Researcher: The target is a PqqA binding protein from Gammaproteobacteria, possibly a single domain of it. The binder is a nanobody, and both are numbered sequentially along the chain.

Target sequence: MTLTVPKMNPLFRLQFEKAQGCFVLLYPEGMVKLNESAAEILQLVDGSASVDEIHKQLQHKFPQAGDIRHDIEEFLLVAQEKRWISYV

Starting nanobody: QVQLQESGGGTVQPGGSLKLSCSAAPETFSSFLLIGWFRQAPGQEREFVAGIYWRSGRTYYADSVKGRFTISRDNAMNAVYLQMNSVKAEDTAVYYCAADELSPFSRGAEEFDYWGQGTQVTVSS

Predicted complex (target, then binder):
């Protein structure tokens, strides 16, 4: 799967916002507030980790969540559609 | 702003069937990651019933409804449905449609951003 390593779109920057108590995506015209699950995924999107590696790390961190592979893939499809990420 | 609206609630006998519908406006459901049904019985906390990822059609069910309820979607009608079969007295509740853009592995009510007004389902003889 050659489209298996996601990276952040350079126009978006993931940042923790102390005033909001959550992660946000900053971009030139504003920001998007992220819930905890979305932030967990995007923190691992570094242009180096594959989706398989991201899945393994998150499954280890959240062992009681059940199989989250498809949840991660669904989120990444939405993130790509919103142009937050692309693939190496 | 997105508005969710449920329909199809009513009274049904034990063992009977009922189909709930949820619509979204002005946006379509394609704007969301996960659409779900929750329910709240008197004196209880709101609980997850079923969910569907709009794009893939992948579904999830609470154990208490597995094999009896089916969630589905219709792209052409821009609708989400909950088919309730073999209903029991404990299924009596207000049923809510809910939608979420960003919570990939949460099924808790606190992770859903958009809610309908609810539709009453009453199972009685």
């Amino acid at each position: 799967m050659t489209l298996t390593v996601p990276k952040m779109n350079p126009l978006f920057r993931l940042q923790f916002e102390k005033a909001q108590g959550c992660f946000v995506l900053l971009y030139p015209e504003g920001m998007v507030k992220l819930n905890e699950s979305a932030a967990e995924i995007l923190q691992l999107v570094d242009g180096s980790a594959s989706v398989d590696e991201i899945h393994k790390q998150l499954q280890h961190k959240f062992p009681q969540a059940g199989d989250i592979r498809h949840d991660i893939e669904e989120f990444l499809l939405v993130a790509q559609e919103k142009r937050w990420i692309s693939y190496v | 702003q997105v508005q969710l609206q449920e329909s199809g609630g009513g009274t049904v006998q034990p063992g009977g069937s009922l189909k709930l519908s949820c619509s979204a406006a002005p946006e379509t459901f394609s704007s969301f990651l996960l659409i779900g049904w929750f329910r709240q019985a008197p004196g209880q906390e709101r609980e997850f019933v079923a969910g569907i990822y709009w794009r893939s059609g992948r579904t999830y069910y609470a154990d208490s409804v597995k094999g009896r309820f089916t969630i589905s979607r219709d792209n052409a009608m821009n609708a989400v449905y909950l088919q309730m079969n073999s209903v029991k007295a404990e299924d009596t509740a207000v049923y809510y449609c809910a939608a979420d853009e960003l919570s990939p592995f949460s099924r808790g009510a606190e992770e859903f951003d958009y809610w309908g007004q609810g539709t009453q389902v009453t199972v009685s003889s």

Where is the site?

Modeller: It is a mostly helical surface, taking in the target's residues from around Lys33 to Ile41 and from Ile68 to Trp84. All structures and outcomes here come from prediction, with no binding measured.

Researcher: What happens with Tyr53→Gly, Ser56→Thr and Arg58→Tyr, all in CDR2?

Modeller: This variant comes out ahead in the prediction and becomes the working design. The starting nanobody has no reliable placement. Now Thr56 lies against the target's Glu74 and hydrogen-bonds to it, including through backbone, Tyr58 rests on the target's His70, and Gly53 grazes Glu74. The mutations arrive together, so the credit cannot be divided.

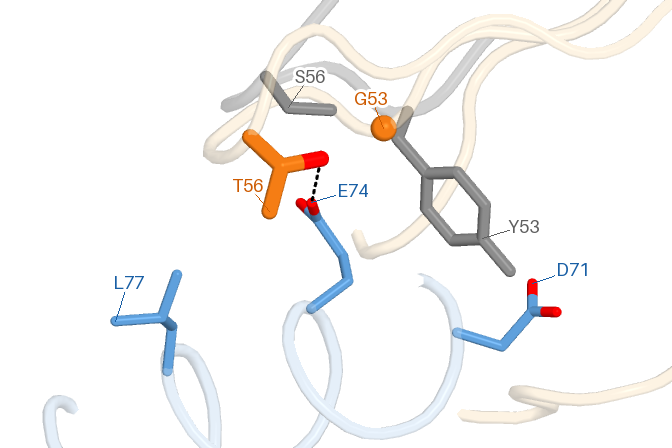
Ser56→Thr and Tyr53→Gly, with old side chains in gray, new ones in orange and the target's Asp71, Glu74 and Leu77 in blue. Only one of the repeated predictions is pictured each time, with dashes for its possible hydrogen bonds; some don't hold up in repeat predictions, and the text doesn't count them.

Researcher: And Leu33→Asn in CDR1, Gly53→Asp in CDR2 and Leu102→Glu in CDR3?

Modeller: They come out far behind, with no dependable pose. In the working design, Leu33 sits against the target's Glu74, Phe75 and Val78, while Leu102 meets its Trp84 and makes a backbone hydrogen bond to its Asn35. Polar groups may suit those largely greasy spots poorly, and Asp53 could repel Glu74.

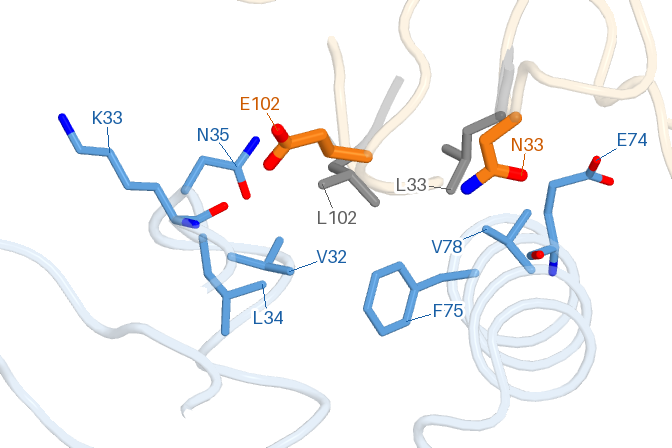
Leu102→Glu and Leu33→Asn, laid onto the earlier design's pose, near the target's Leu34, Asn35, Phe75 and Val78.

Researcher: How does Ser103→Ile in CDR3 fare?

Modeller: It comes out behind. Serine's hydrogen bond to the target's Asn35 gives way to packing on Asp71 and Glu74 and a backbone bond to Ser37. The binder's Leu102 trades its Asn35 bond for extra packing, and its Pro104 leaves the target's Ser37 and Ile41. The bulkier side chain seems to shift the loop.

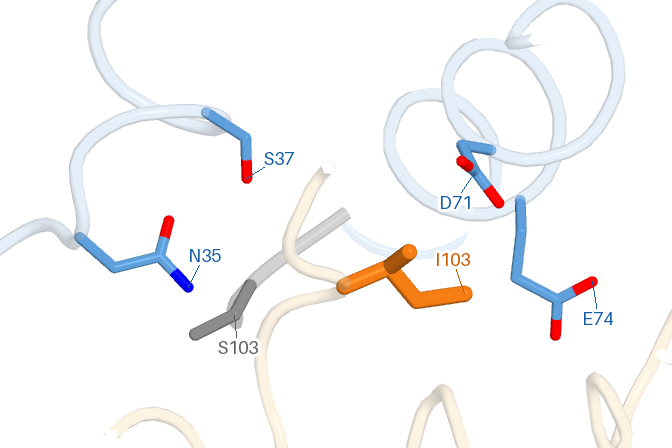
Ser103→Ile with the target's Asn35, Ser37, Asp71 and Glu74.

Researcher: What about Phe32→His in CDR1, with Arg55→Thr and Tyr58→Asn in CDR2?

Modeller: The prediction puts this variant far behind and cannot place it reliably. Phe32 only brushes the target's Val78, but Arg55 lies along Leu77 and Val78, forms a salt bridge with Glu81 and makes a backbone bond to Glu74. Threonine lacks that reach and charge, and asparagine lacks Tyr58's ring against His70. Either loss could matter.

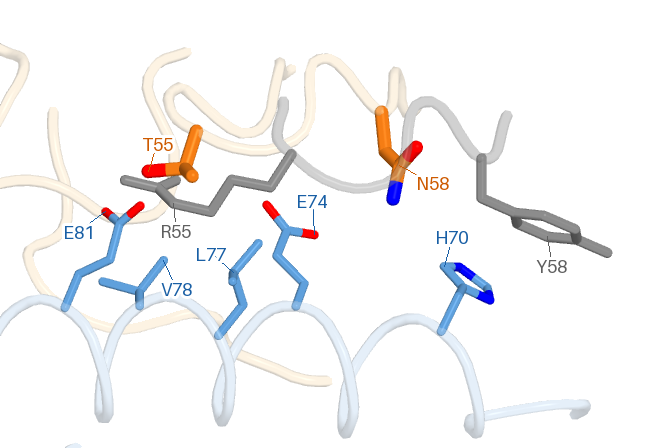
Arg55→Thr and Tyr58→Asn with the target's His70, Leu77, Val78 and Glu81.

Researcher: Suppose Arg55→Leu comes with Ser103→Asp and Pro104→Lys in CDR3?

Modeller: That comes out far behind, without a settled pose. Leucine cannot form the Glu81 salt bridge, aspartate brings negative charge toward an acidic surface, and lysine replaces a compact ring nestled among the target's Ser37, Ala38, Ile41, Asp71 and Phe75. These effects cannot be separated.

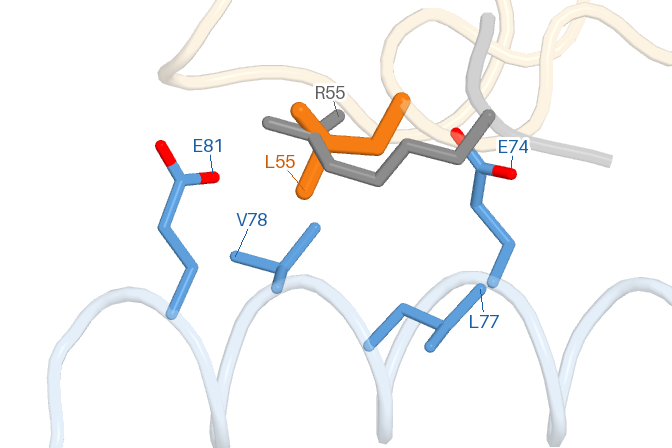
Arg55→Leu with the target's Glu74, Leu77, Val78 and Glu81.

Researcher: What does Ser31→Arg do in CDR1?

Modeller: It comes out about level and is not kept. Neither residue touches the target consistently, so the added charge apparently finds no partner.

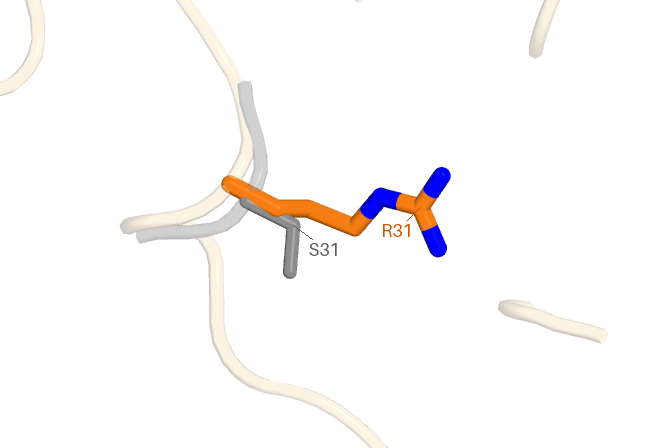
Ser31→Arg, with no target residue close enough to draw.

Researcher: And Ser106→Gly in CDR3?

Modeller: This one comes out ahead in the prediction and joins the working design. Contacts do not explain it, since neither residue has a lasting one with the target. Glycine permits more backbone angles, which might help the loop settle.

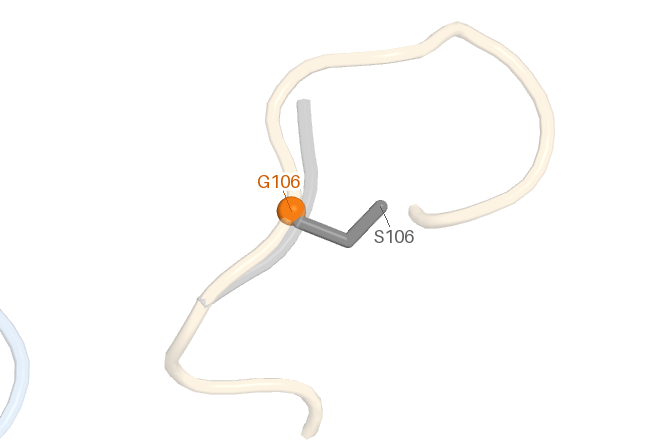
Ser106→Gly, with no target residue near enough to show.

Researcher: How about Tyr60→Met in CDR2?

Modeller: The variant comes out behind. Tyrosine both lies against the target's Asp71 and hydrogen-bonds to it. Methionine has no hydroxyl to offer a carboxylate and makes only glancing contact, which probably explains the setback.

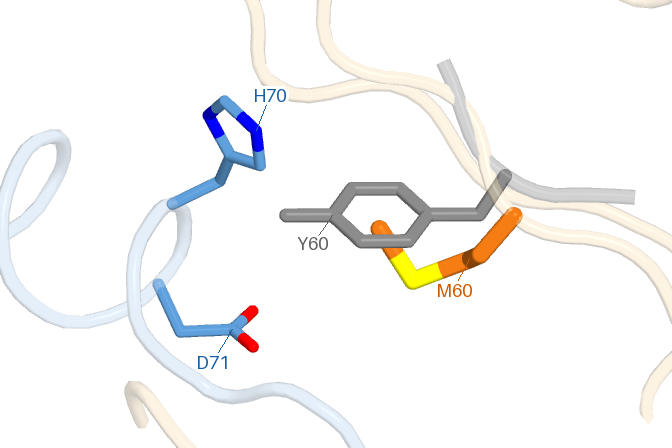
Tyr60→Met with the target's His70 and Asp71.

Researcher: Where does Ser103→Leu land?

Modeller: Far behind in the prediction. The hydrogen bond to the target's Asn35 disappears, leucine hardly reaches Asp71, and the binder's Pro104 comes away from Ala38. As with isoleucine, bulk here appears to disturb the neighbouring proline.

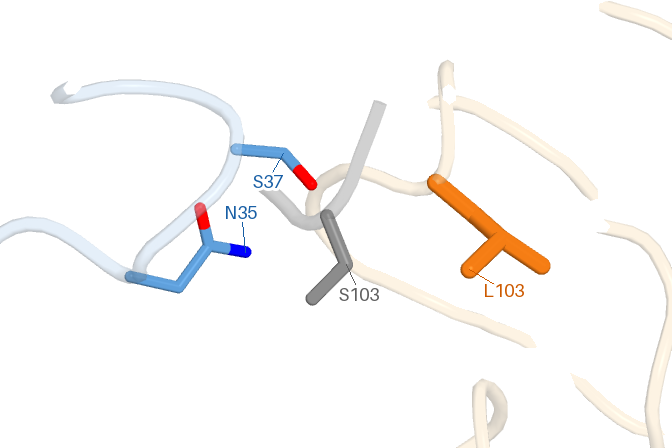
Ser103→Leu with the target's Asn35 and Ser37.

Researcher: What of Gly53→Tyr, Tyr58→Ser and Pro104→Phe together?

Modeller: They come out far behind, and no trustworthy pose remains. A large ring replaces glycine beside the target's Glu74, the ring that meets His70 is removed, and phenylalanine must fit where proline tucks against Ser37, Ala38, Ile41 and Phe75. Any of these could be responsible.

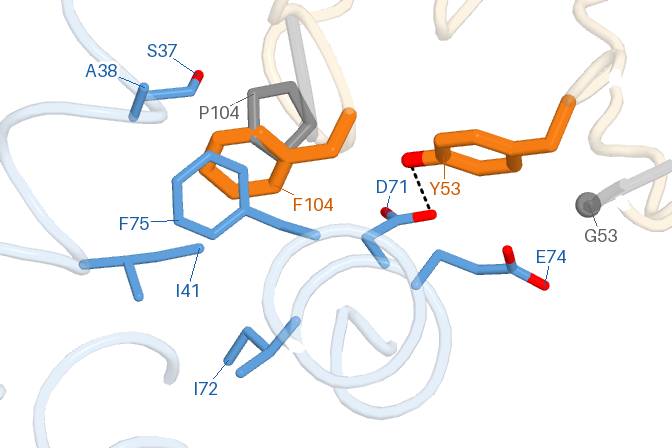
Pro104→Phe and Gly53→Tyr with the target's Ser37, Ile41, Glu74 and Phe75.

Researcher: And Thr56→Ile with Leu102→Phe and Ser103→Val?

Modeller: This combination comes out far behind, its placement uncertain. Isoleucine and valine remove hydroxyls at positions that hydrogen-bond to the target's Glu74 and Asn35, respectively. Phenylalanine may also be too large beside Trp84, though no mutation is isolated here.

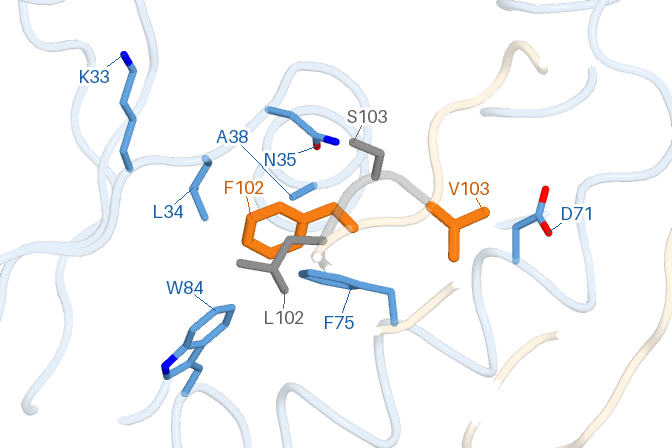
Leu102→Phe and Ser103→Val with the target's Leu34, Asn35, Phe75 and Trp84.

Researcher: What does Arg55→Ile do alone?

Modeller: It comes out far behind in the prediction, losing the pose altogether. Isoleucine is hydrophobic enough for the target's Leu77 and Val78, but cannot pair with Glu81. Arginine's long chain and positive tip seem to serve both needs, which also fits the threonine and leucine variants.

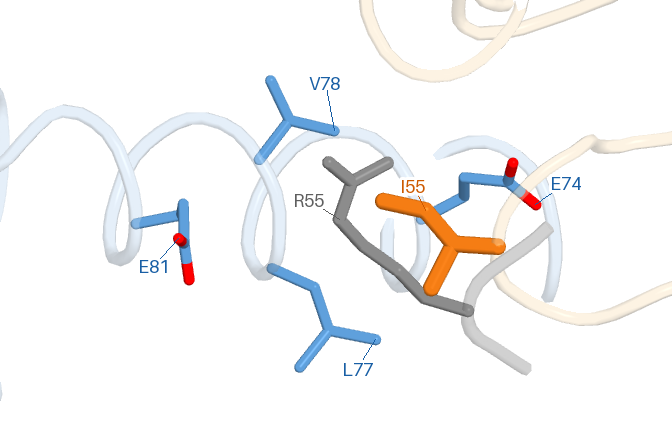
Arg55→Ile with the target's Glu74, Leu77, Val78 and Glu81.

Researcher: How does Ser103→Ala compare?

Modeller: About level, so serine stays. Alanine gives up the hydrogen bond and just skims the target's Asn35 and Ser37. That suggests small size matters more here than the bond does.

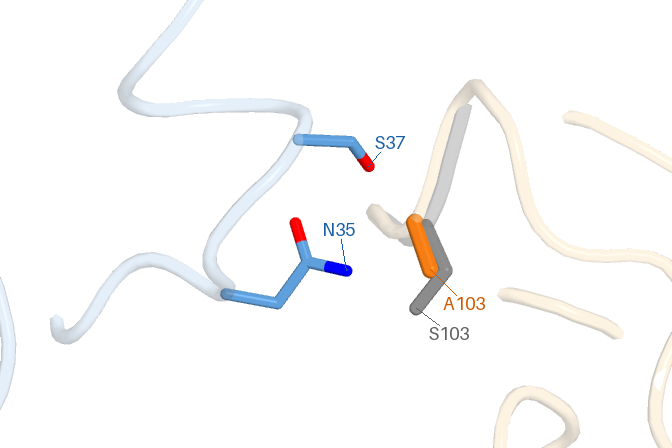
Ser103→Ala with the target's Asn35 and Ser37.

Researcher: And Gly53→Tyr by itself?

Modeller: The prediction leaves it far behind. Tyrosine gains a hydrogen bond to the target's Asp71 and packs against Asp71 and Glu74. However, the binder's Trp54 and Arg55 lose their backbone bonds to Glu74, and Arg55 slips off Leu77. Glycine probably lets the loop approach the helix closely, which the ring's own contacts cannot make up for.

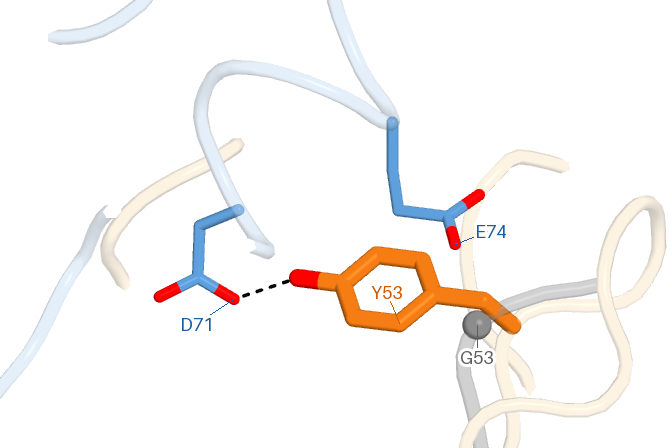
Gly53→Tyr with the target's Asp71 and Glu74.

Researcher: What about Tyr58→Ser alone?

Modeller: It comes out far behind, with no convincing pose. Serine keeps a hydroxyl but lacks the broad ring that rests on the target's His70. That packing, or the ring's support of CDR2, seems important.

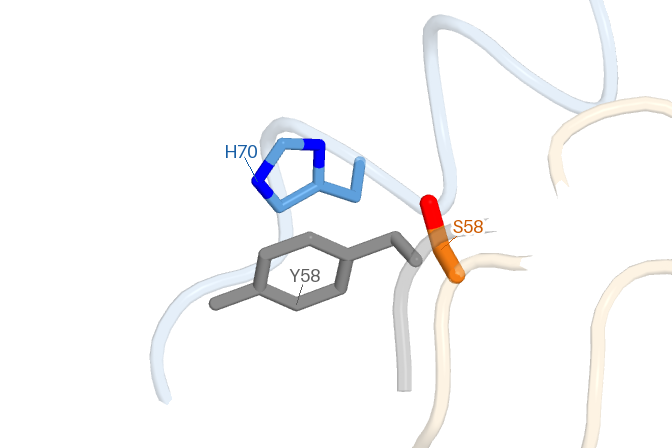
Tyr58→Ser with the target's His70.

Researcher: How do Thr56→Ser, Tyr60→Ile and Leu102→Ser fare?

Modeller: Together they come out behind. Ser56 keeps the hydrogen bonds to the target's Glu74 but loses the packing. Ile60 scarcely touches Asp71, and Ser102 retains the backbone bond to Asn35 while letting go of Trp84. The binder's Tyr58 picks up a bond to Asp71 and packing on Asp71 and Glu74, apparently too little to compensate.

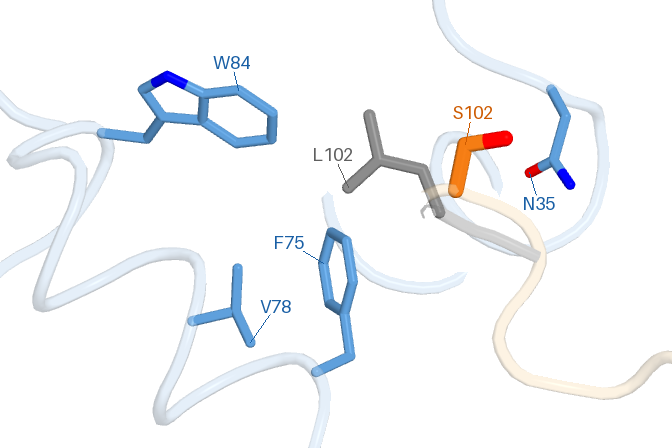
Leu102→Ser with the target's Asn35, Phe75, Val78 and Trp84.

Researcher: And Leu33→Ala?

Modeller: It comes out far ahead in the prediction and is kept. Leucine presses on the target's Glu74, Phe75 and Val78, whereas alanine only brushes Glu74 and Val78. Elsewhere, Thr56 gains packing on the target's Glu73, Tyr60 bonds to the backbone of Asp71, and Leu102 meets Leu34. Leu102 and Ser103 lose their bonds to Asn35, and Pro104 leaves Ser37. Removing bulk may let the loops reseat. The asparagine seen here earlier is larger and polar, and came with other mutations.

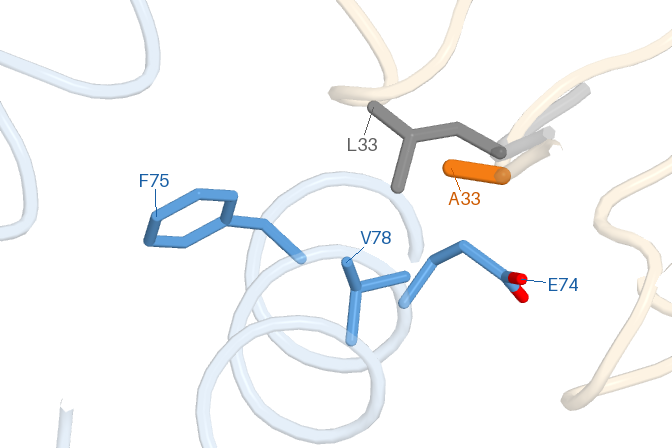
Leu33→Ala with the target's Glu74, Phe75 and Val78.

Researcher: Which design is best overall?

Modeller: The one carrying Leu33→Ala, Tyr53→Gly, Ser56→Thr, Arg58→Tyr and Ser106→Gly. It comes out far ahead of the start, with a confidently predicted interface.

Final nanobody: QVQLQESGGGTVQPGGSLKLSCSAAPETFSSFALIGWFRQAPGQEREFVAGIGWRTGYTYYADSVKGRFTISRDNAMNAVYLQMNSVKAEDTAVYYCAADELSPFGRGAEEFDYWGQGTQVTVSS

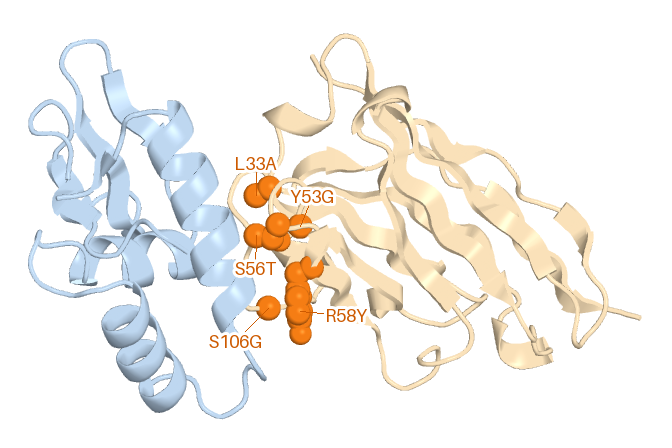
The whole final complex, with the target in pale blue, the binder in pale orange and side chains that differ from the start as orange spheres.

Researcher: So what does this target want from a binder?

Modeller: The predictions favor a CDR2 held close to the target's acidic helix, with the binder's Trp54, Arg55 and Thr56 all making backbone hydrogen bonds to Glu74. Position 55 suits arginine, which ends up bridging to Glu74 and Glu81 while covering Leu77 and Val78. Position 56 suits a small hydroxyl side chain, and tyrosines at 58 and 60 meet the target's His70 and Asp71.

In CDR3, the modelled interface rests on hydrophobic side chains. Leu102 sits among the target's Leu34, Ala38, Phe75 and Trp84, and Phe105 among its Ile41, Phe62, Ile68 and Ile72. Ser103 now hydrogen-bonds to Asp71, and Arg107 forms a salt bridge with it. Phe105 and Arg107 are never varied, so their importance is inferred from the structure alone.

The predictions also favor small residues: alanine at 33, glycine at 53 and 106, and serine or alanine at 103. They disfavor bulk at 53 or 103, replacing Arg55 with an uncharged side chain, and giving up either tyrosine, at 58 or 60.